# Reading a minibinder's interface with an AraC effector-binding domain

The starting design is an 88-residue minibinder that lays its second and third helices against an AraC effector-binding domain-containing protein from Pseudomonadota.

Target sequence, possibly one domain of the protein: MDVKIVDFPPTTVAYQRYTGPFGPAIADFWDKVFNPWREQHGLGKRVTYGIGLDDPHSTPPEQCRYDACVEVAADYVAPAPASVTTLPGGRYAVARFRGQPQDIVKVWQEFYAKVLPAMGLEPRPAACFERYDAEYVEEEGGVFECDLFAPVN

Starting design: QSLEELKQELKDYIEKNKKDFEALEKKGLGGPEEDVTGQEQAALFQMLIIGNIVADYIEAGEEEDEELKYMIINFINFLKNVIEVIKQ

Predicted complex (target, then binder):
Amino acid sequence: MDVKIVDFPPTTVAYQRYTGPFGPAIADFWDKVFNPWREQHGLGKRVTYGIGLDDPHSTPPEQCRYDACVEVAADYVAPAPASVTTLPGGRYAVARFRGQPQDIVKVWQEFYAKVLPAMGLEPRPAACFERYDAEYVEEEGGVFECDLFAPVN
Amino acid sequence: QSLEELKQELKDYIEKNKKDFEALEKKGLGGPEEDVTGQEQAALFQMLIIGNIVADYIEAGEEEDEELKYMIINFINFLKNVIEVIKQ
Repeated sequence: MDVKIVDFPPTTVAYQRYTGPFGPAIADFWDKVFNPWREQHGLGKRVTYGIGLDDPHSTPPEQCRYDACVEVAADYVAPAPASVTTLPGGRYAVARFRGQPQDIVKVWQEFYAKVLPAMGLEPRPAACFERYDAEYVEEEGGVFECDLFAPVN
Repeated sequence: QSLEELKQELKDYIEKNKKDFEALEKKGLGGPEEDVTGQEQAALFQMLIIGNIVADYIEAGEEEDEELKYMIINFINFLKNVIEVIKQ
């Protein structure tokens, strides 16, 4: 796993929250809820982010939260049902992921538990997230590609 | 520092701060009226993810596991940062 250290600027996003089991339903949320909404509002060719807020191992499936996010201007006023927040700026360890949806949870676990310690990098208590390029298009066969951002001190 | 010394240090630190860690868990996994900050939510999430993996490696229990030593050192340092977040 190749890791880069990045100074990430504070980044304003418009987002909608999914609550429920993690897995195929998150892909449906993007396809049927968030992507149509952002296309309708002229936000279709922008960087997007995925933020898991709950550990599905430790959280009842119906209570797990996930934010689908699109990058917007700092003064953007999001039309309902979207909200606006700022992803914190700071140092992040960044690794490229390419694979199947079932692989990403294990990759996150290894990133935090094995890769960061081997590099002498300490996790910082702030949200980790997946970043998708503005021109990102999902590949057939369920393969997807993103940057994994882990906040570090 | 030996692996066994590091395992004991982790165990002792968790026990010393048990009330604080339990309060964070209750707050972050609790009902709709809990007032949890974004930092506290992130700290709980990271603590659970990292802690579960470290626990699995400790149970698997190979001698001379330098990788496990780094994982434990990093987790102890992370838990110290969590305590700072809780007490701010």

The binder's second helix runs from the target loops around Asp55 and Ala126 to the target helix bearing Tyr112. Its third helix follows the target from Lys114 to Pro125. All structures and effects here are computational: a model's assessment of the predicted interface decides each outcome, with no assay behind it.

## The third helix and the target's prolines

Q: What happens with tyrosine in place of Asn74, in the binder's third helix?

A: The modelled interface deteriorates sharply. Asn74 rests against target Pro117 and hydrogen-bonds to the backbone of target Leu121. With tyrosine, the binder cannot be placed reliably, perhaps because the ring is too bulky.

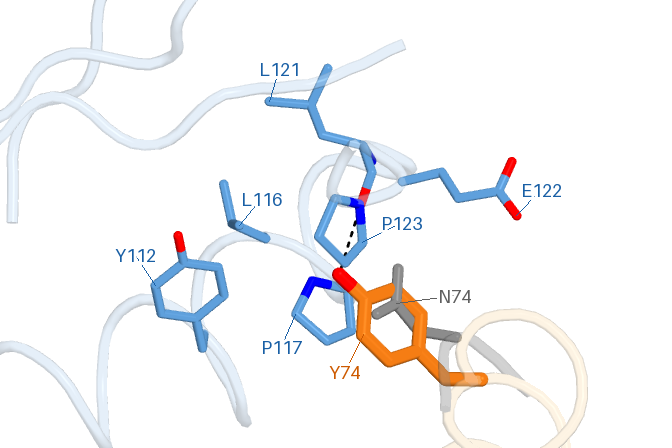
Tyrosine (orange) in place of binder Asn74 (gray), with target residues including Pro117 and Leu121 in blue. In every panel, a dashed line is a polar contact in that particular model; the text counts only contacts that most of the models share.

Q: And methionine in place of Asn74?

A: It scores below the starting design, again with an uncertain placement. Methionine is flexible but cannot donate asparagine's hydrogen bond, so both results suggest a preference for a compact polar group.

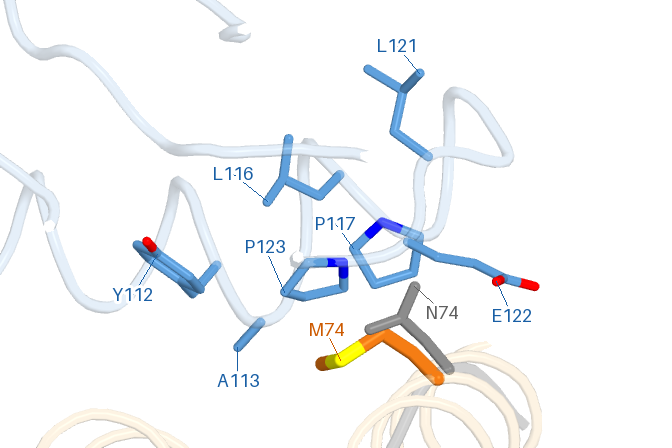
Methionine in place of binder Asn74, with target Pro117 and Leu121.

Q: Farther along this helix, what does glutamine in place of Asn81 do?

A: The modelled interface improves greatly, making this the best design so far. Asparagine only lies against target Pro125. Glutamine keeps that contact and hydrogen-bonds to the target's Asn153 and Pro123 backbone, while binder Phe78 also reaches Pro125. The extra methylene probably brings the amide within range of its partners.

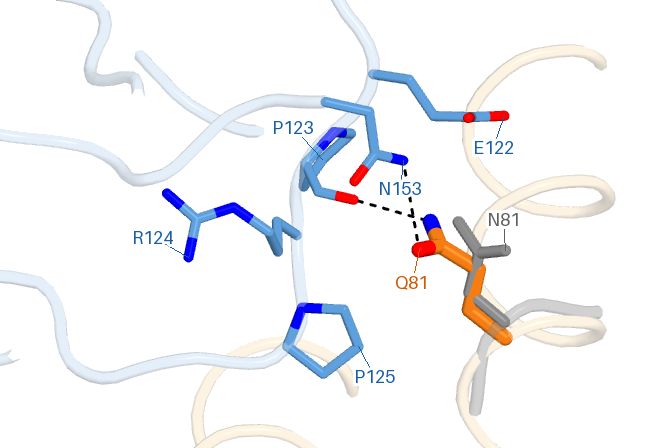
Glutamine in place of binder Asn81, with target Pro123, Pro125 and Asn153.

## Nonpolar contacts along both helices

Q: How does valine in place of Leu48, in the second helix, fare?

A: The predicted effect is negative. Leucine reaches target Ser58, whereas valine meets target Asp55, and binder Ile50 loses touch with target Ala113. Valine's shorter reach or weaker preference for helices may be responsible.

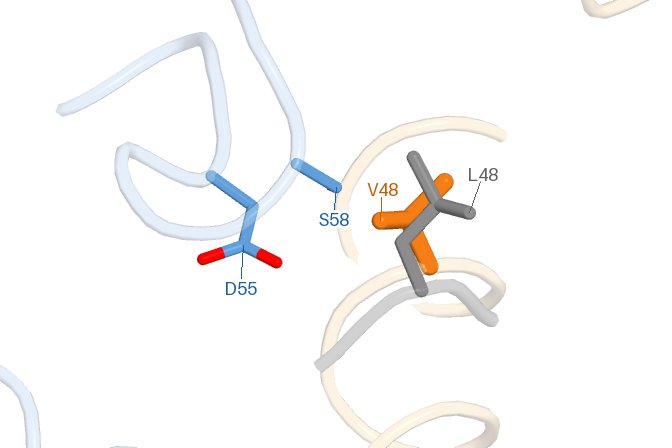
Valine in place of binder Leu48, with target Asp55 and Ser58.

Q: What about proline in place of Ile50?

A: This is predicted to be severely damaging. Ile50 nestles against target Tyr112 and Ala113, while the proline variant yields no dependable arrangement. Proline lacks a backbone amide hydrogen and probably disrupts the second helix.

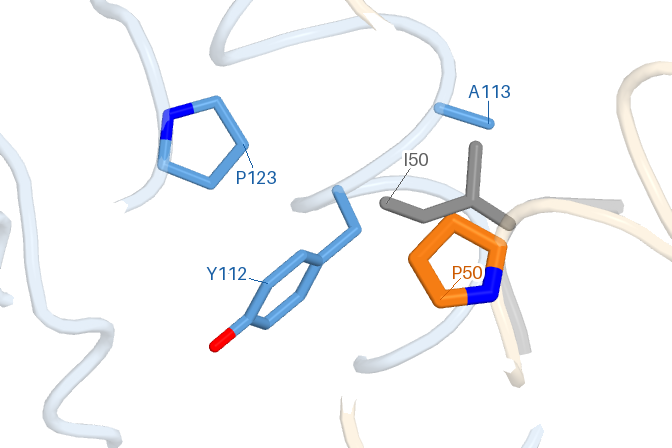
Proline in place of binder Ile50, with target Tyr112, Ala113 and Pro123.

Q: Does valine in place of Tyr70, in the third helix, matter?

A: It scores about level with the best design so far, which keeps tyrosine. Either side chain contacts target Pro117, suggesting that a small nonpolar surface suffices.

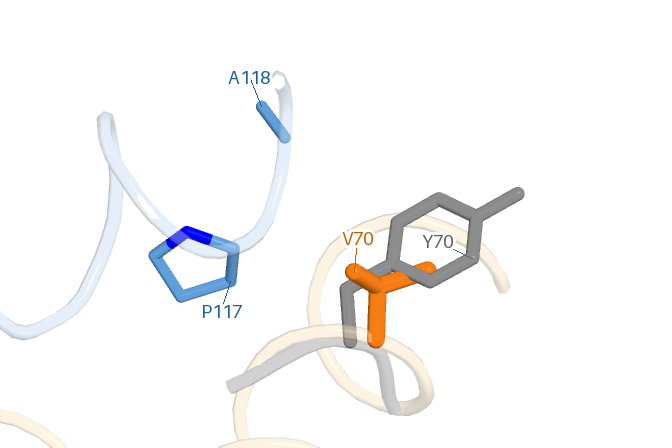
Valine in place of binder Tyr70, with target Pro117 and Ala118.

## Around the polar contacts

Q: What follows from glutamine in place of Gly38, early in the second helix?

A: The predicted effect is positive, and the substitution is carried forward. Glycine has no consistent partner, and glutamine only grazes target Thr85 and Thr86. Those contacts explain little, but glutamine may steady the helix better than flexible glycine.

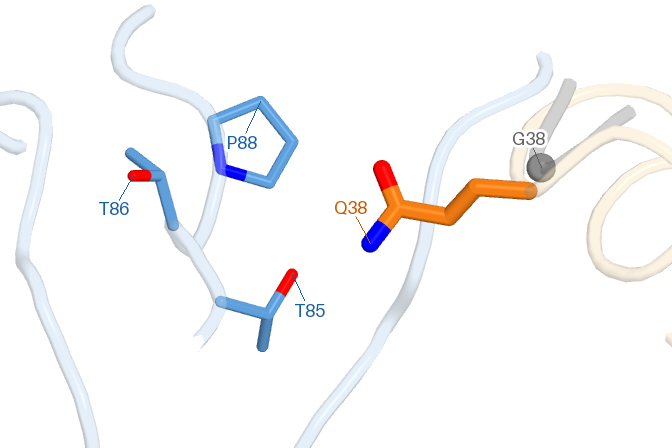
Glutamine in place of binder Gly38, with target Thr85 and Thr86.

Q: Back on the third helix, how does tryptophan in place of Gln81 score?

A: Far below the best design so far. The ring leans on target Arg124 and Pro125 but gives up the hydrogen bonds to target Pro123 and Asn153. Binder Gln39 also loses its bond to the Pro125 backbone. New packing here and elsewhere apparently cannot replace these polar links.

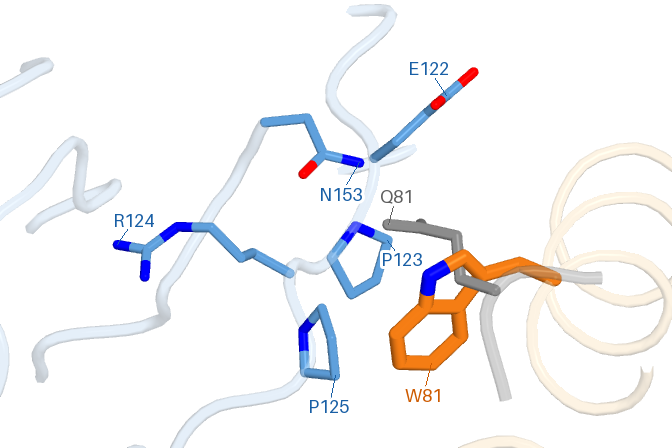
Tryptophan in place of binder Gln81, with target Pro123, Arg124, Pro125 and Asn153.

Q: What is the effect of arginine in place of Asn52, in the second helix?

A: It is predicted to be tolerated, without gain, so asparagine stays. A hydrogen bond to target Asp55 becomes a salt bridge, and arginine also touches target His57 and hydrogen-bonds to target Ser58. The cost of ordering a long, charged side chain may offset these additions.

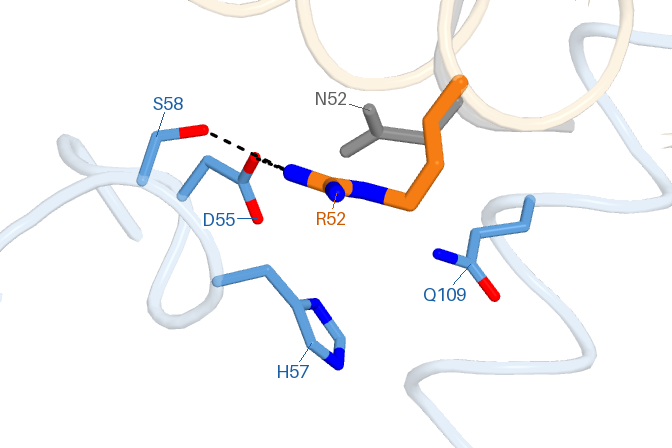
Arginine in place of binder Asn52, with target Asp55, His57 and Ser58.

Q: The next step puts tyrosine in place of Glu67, in the third helix. What results?

A: The modelled interface deteriorates markedly. Glutamate forms a salt bridge with target Lys114. Tyrosine still touches that lysine and hydrogen-bonds to the target backbone there and at Ala113, but offers no charge. Despite gains elsewhere, binder Gln46 and Ile49 also lose packing against target Tyr112, so both lost charge pairing and altered seating may contribute.

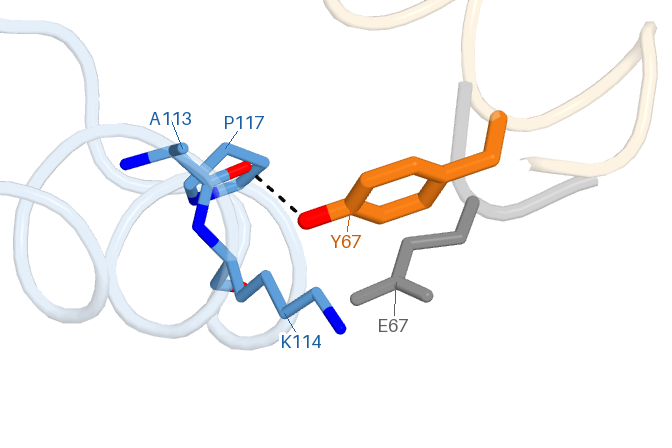
Tyrosine in place of binder Glu67, with target Ala113 and Lys114.

## Where the second helix meets the target helix

Q: How does valine in place of Ile50 compare?

A: It scores below the best design so far. Valine retains the contacts with target Tyr112 and Ala113, but binder Ile49 parts from Tyr112 and binder Tyr57 loses its hydrogen bond to target Lys114. Isoleucine's extra carbon may help position its neighbours.

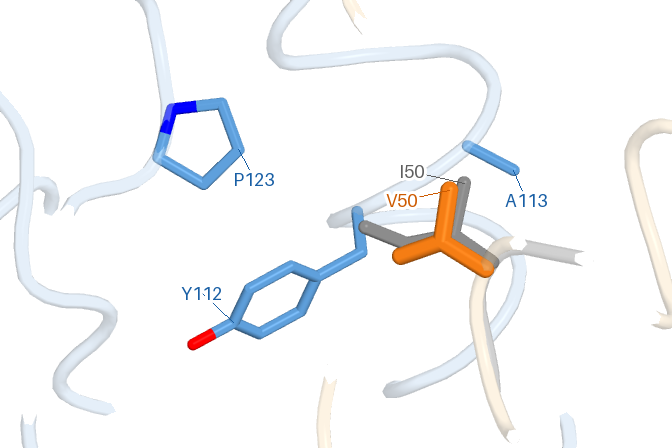
Valine in place of binder Ile50, with target Tyr112 and Ala113.

Q: One turn along, what does glycine in place of Ile53 do?

A: It is predicted to be highly advantageous and joins the best design so far. Isoleucine presses against target Gln109 and Ala113, which glycine hardly reaches. Elsewhere, binder Phe45 gains target Gly52 and Leu53, and binder Ile50 trades target Ala113 for Pro123, although binder Tyr57 and Glu67 lose their polar links to target Lys114. Removing bulk plausibly lets the helix settle closer to the target's loops.

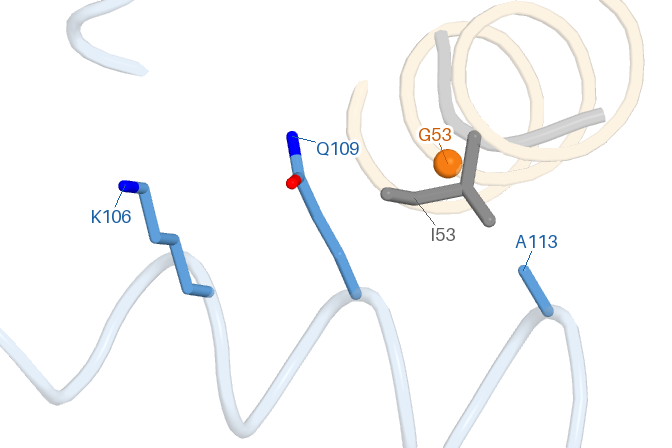
Glycine in place of binder Ile53, with target Gln109 and Ala113.

## The second helix and the loop before it

Q: What comes of phenylalanine in place of Gly30, in a binder loop?

A: The modelled interface rates much the same, and glycine stays. Glycine skims target Asp54, Gln63 and Arg65, while the ring only brushes Gln63, apparently finding no pocket.

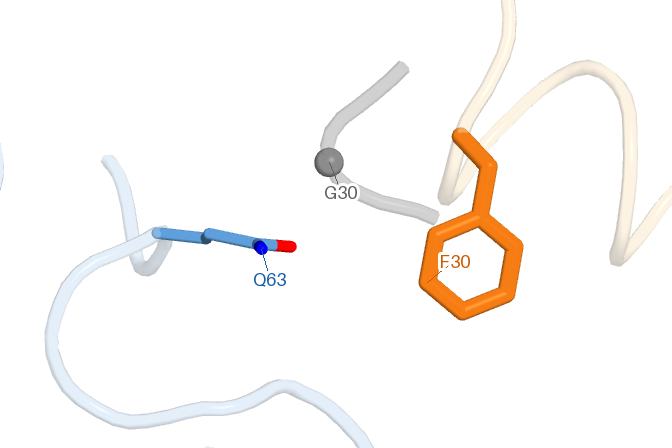
Phenylalanine in place of binder Gly30, with target Gln63 and the old binder laid onto the new pose.

Q: And tyrosine in place of Val54, in the second helix?

A: The predicted effect is neutral, so valine remains. Both make only glancing contact with target Ala113. Changes elsewhere may cancel: binder Asp56 gains a salt bridge to target Lys106, while binder Phe45, Ile50 and Tyr57 shed some packing.

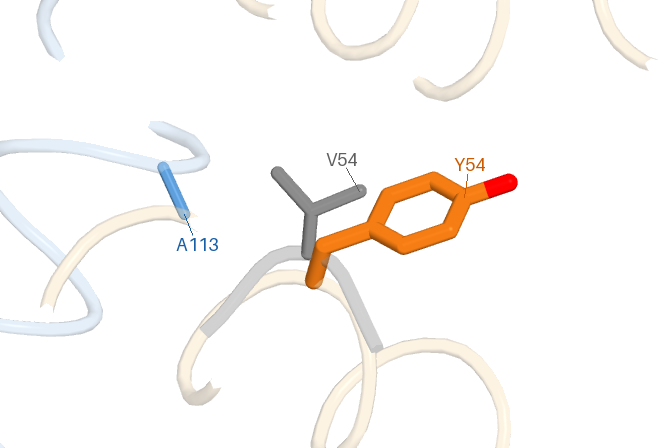
Tyrosine in place of binder Val54, with target Ala113.

Q: How does arginine in place of Gln41 fare in the same helix?

A: It scores about the same and is not adopted. Glutamine hydrogen-bonds to the target's Arg65 and Leu53 backbone, whereas arginine lies against Leu53, near the like charge of target Arg17. The contacts do not explain why this exchange costs so little.

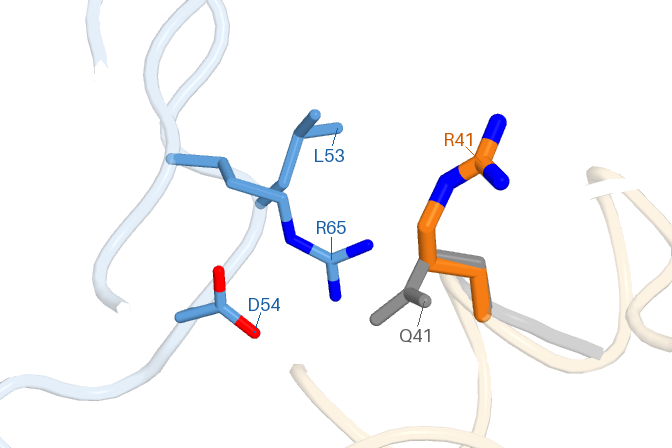
Arginine in place of binder Gln41, with target Leu53 and Arg65.

Q: What happens with glutamine in place of Leu48?

A: It is predicted to be tolerated, with no advantage, and leucine is retained. Both touch target Asp55 and Ser58. Glutamine adds a hydrogen bond to the Asp55 backbone, while binder Phe45 loses contact with that residue. Taken with the valine result, this suggests that reach or helix preference matters more than polarity.

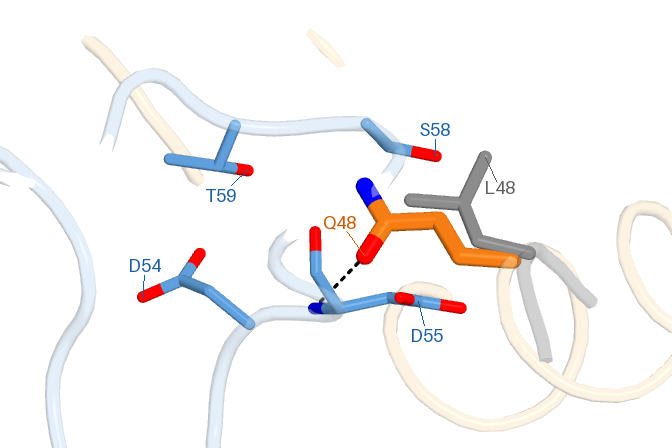
Glutamine in place of binder Leu48, with target Asp55 and Ser58.

Q: What does asparagine in place of Asp56 change?

A: The predicted effect is negligible, and aspartate stays. Either side chain sits at the fringe of target Gln109, so the charge at this second-helix position seems unimportant.

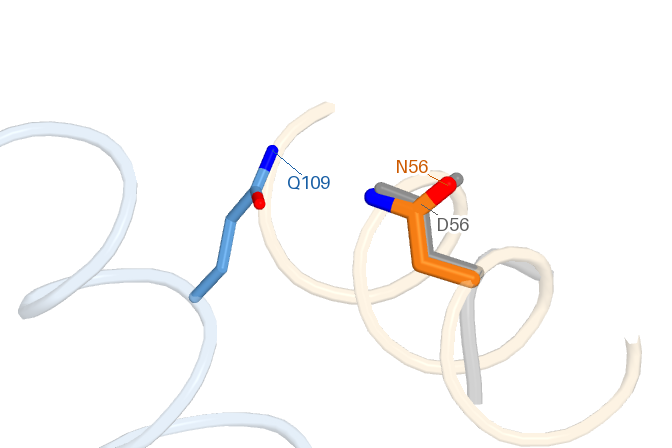
Asparagine in place of binder Asp56, with target Gln109.

## The interface as a whole

The overall best design carries glutamine in place of Asn81, glutamine in place of Gly38 and glycine in place of Ile53. It scores far above the start, and its interface is confidently predicted.

Final design: QSLEELKQELKDYIEKNKKDFEALEKKGLGGPEEDVTQQEQAALFQMLIIGNGVADYIEAGEEEDEELKYMIINFINFLKQVIEVIKQ

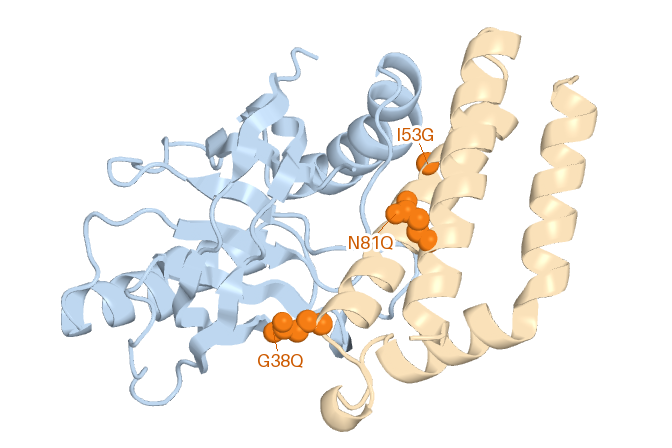
The final complex, with the target pale blue, the binder pale orange and the side chains that differ from the start as orange spheres.

The predictions favor an unbroken second helix seated against the target's loops and Tyr112. Binder Phe45, Gln46 and Ile49 are central to that modelled contact, though no step tests them directly. Among the binder variants tried, position 50 prefers isoleucine, position 53 glycine and position 38 glutamine, while position 48 accepts leucine or glutamine.

On the third helix, the predictions favor amides that reach the target's backbone: asparagine at binder position 74 and glutamine at 81. Glutamate is preferred to tyrosine at 67, although its salt bridge is absent from the final model, where binder Glu63 pairs with target Lys114. The predictions argue against proline at 50, valine at 48 or 50, and trading the hydrogen-bonding amides at 74 and 81 for bulkier, less polar side chains.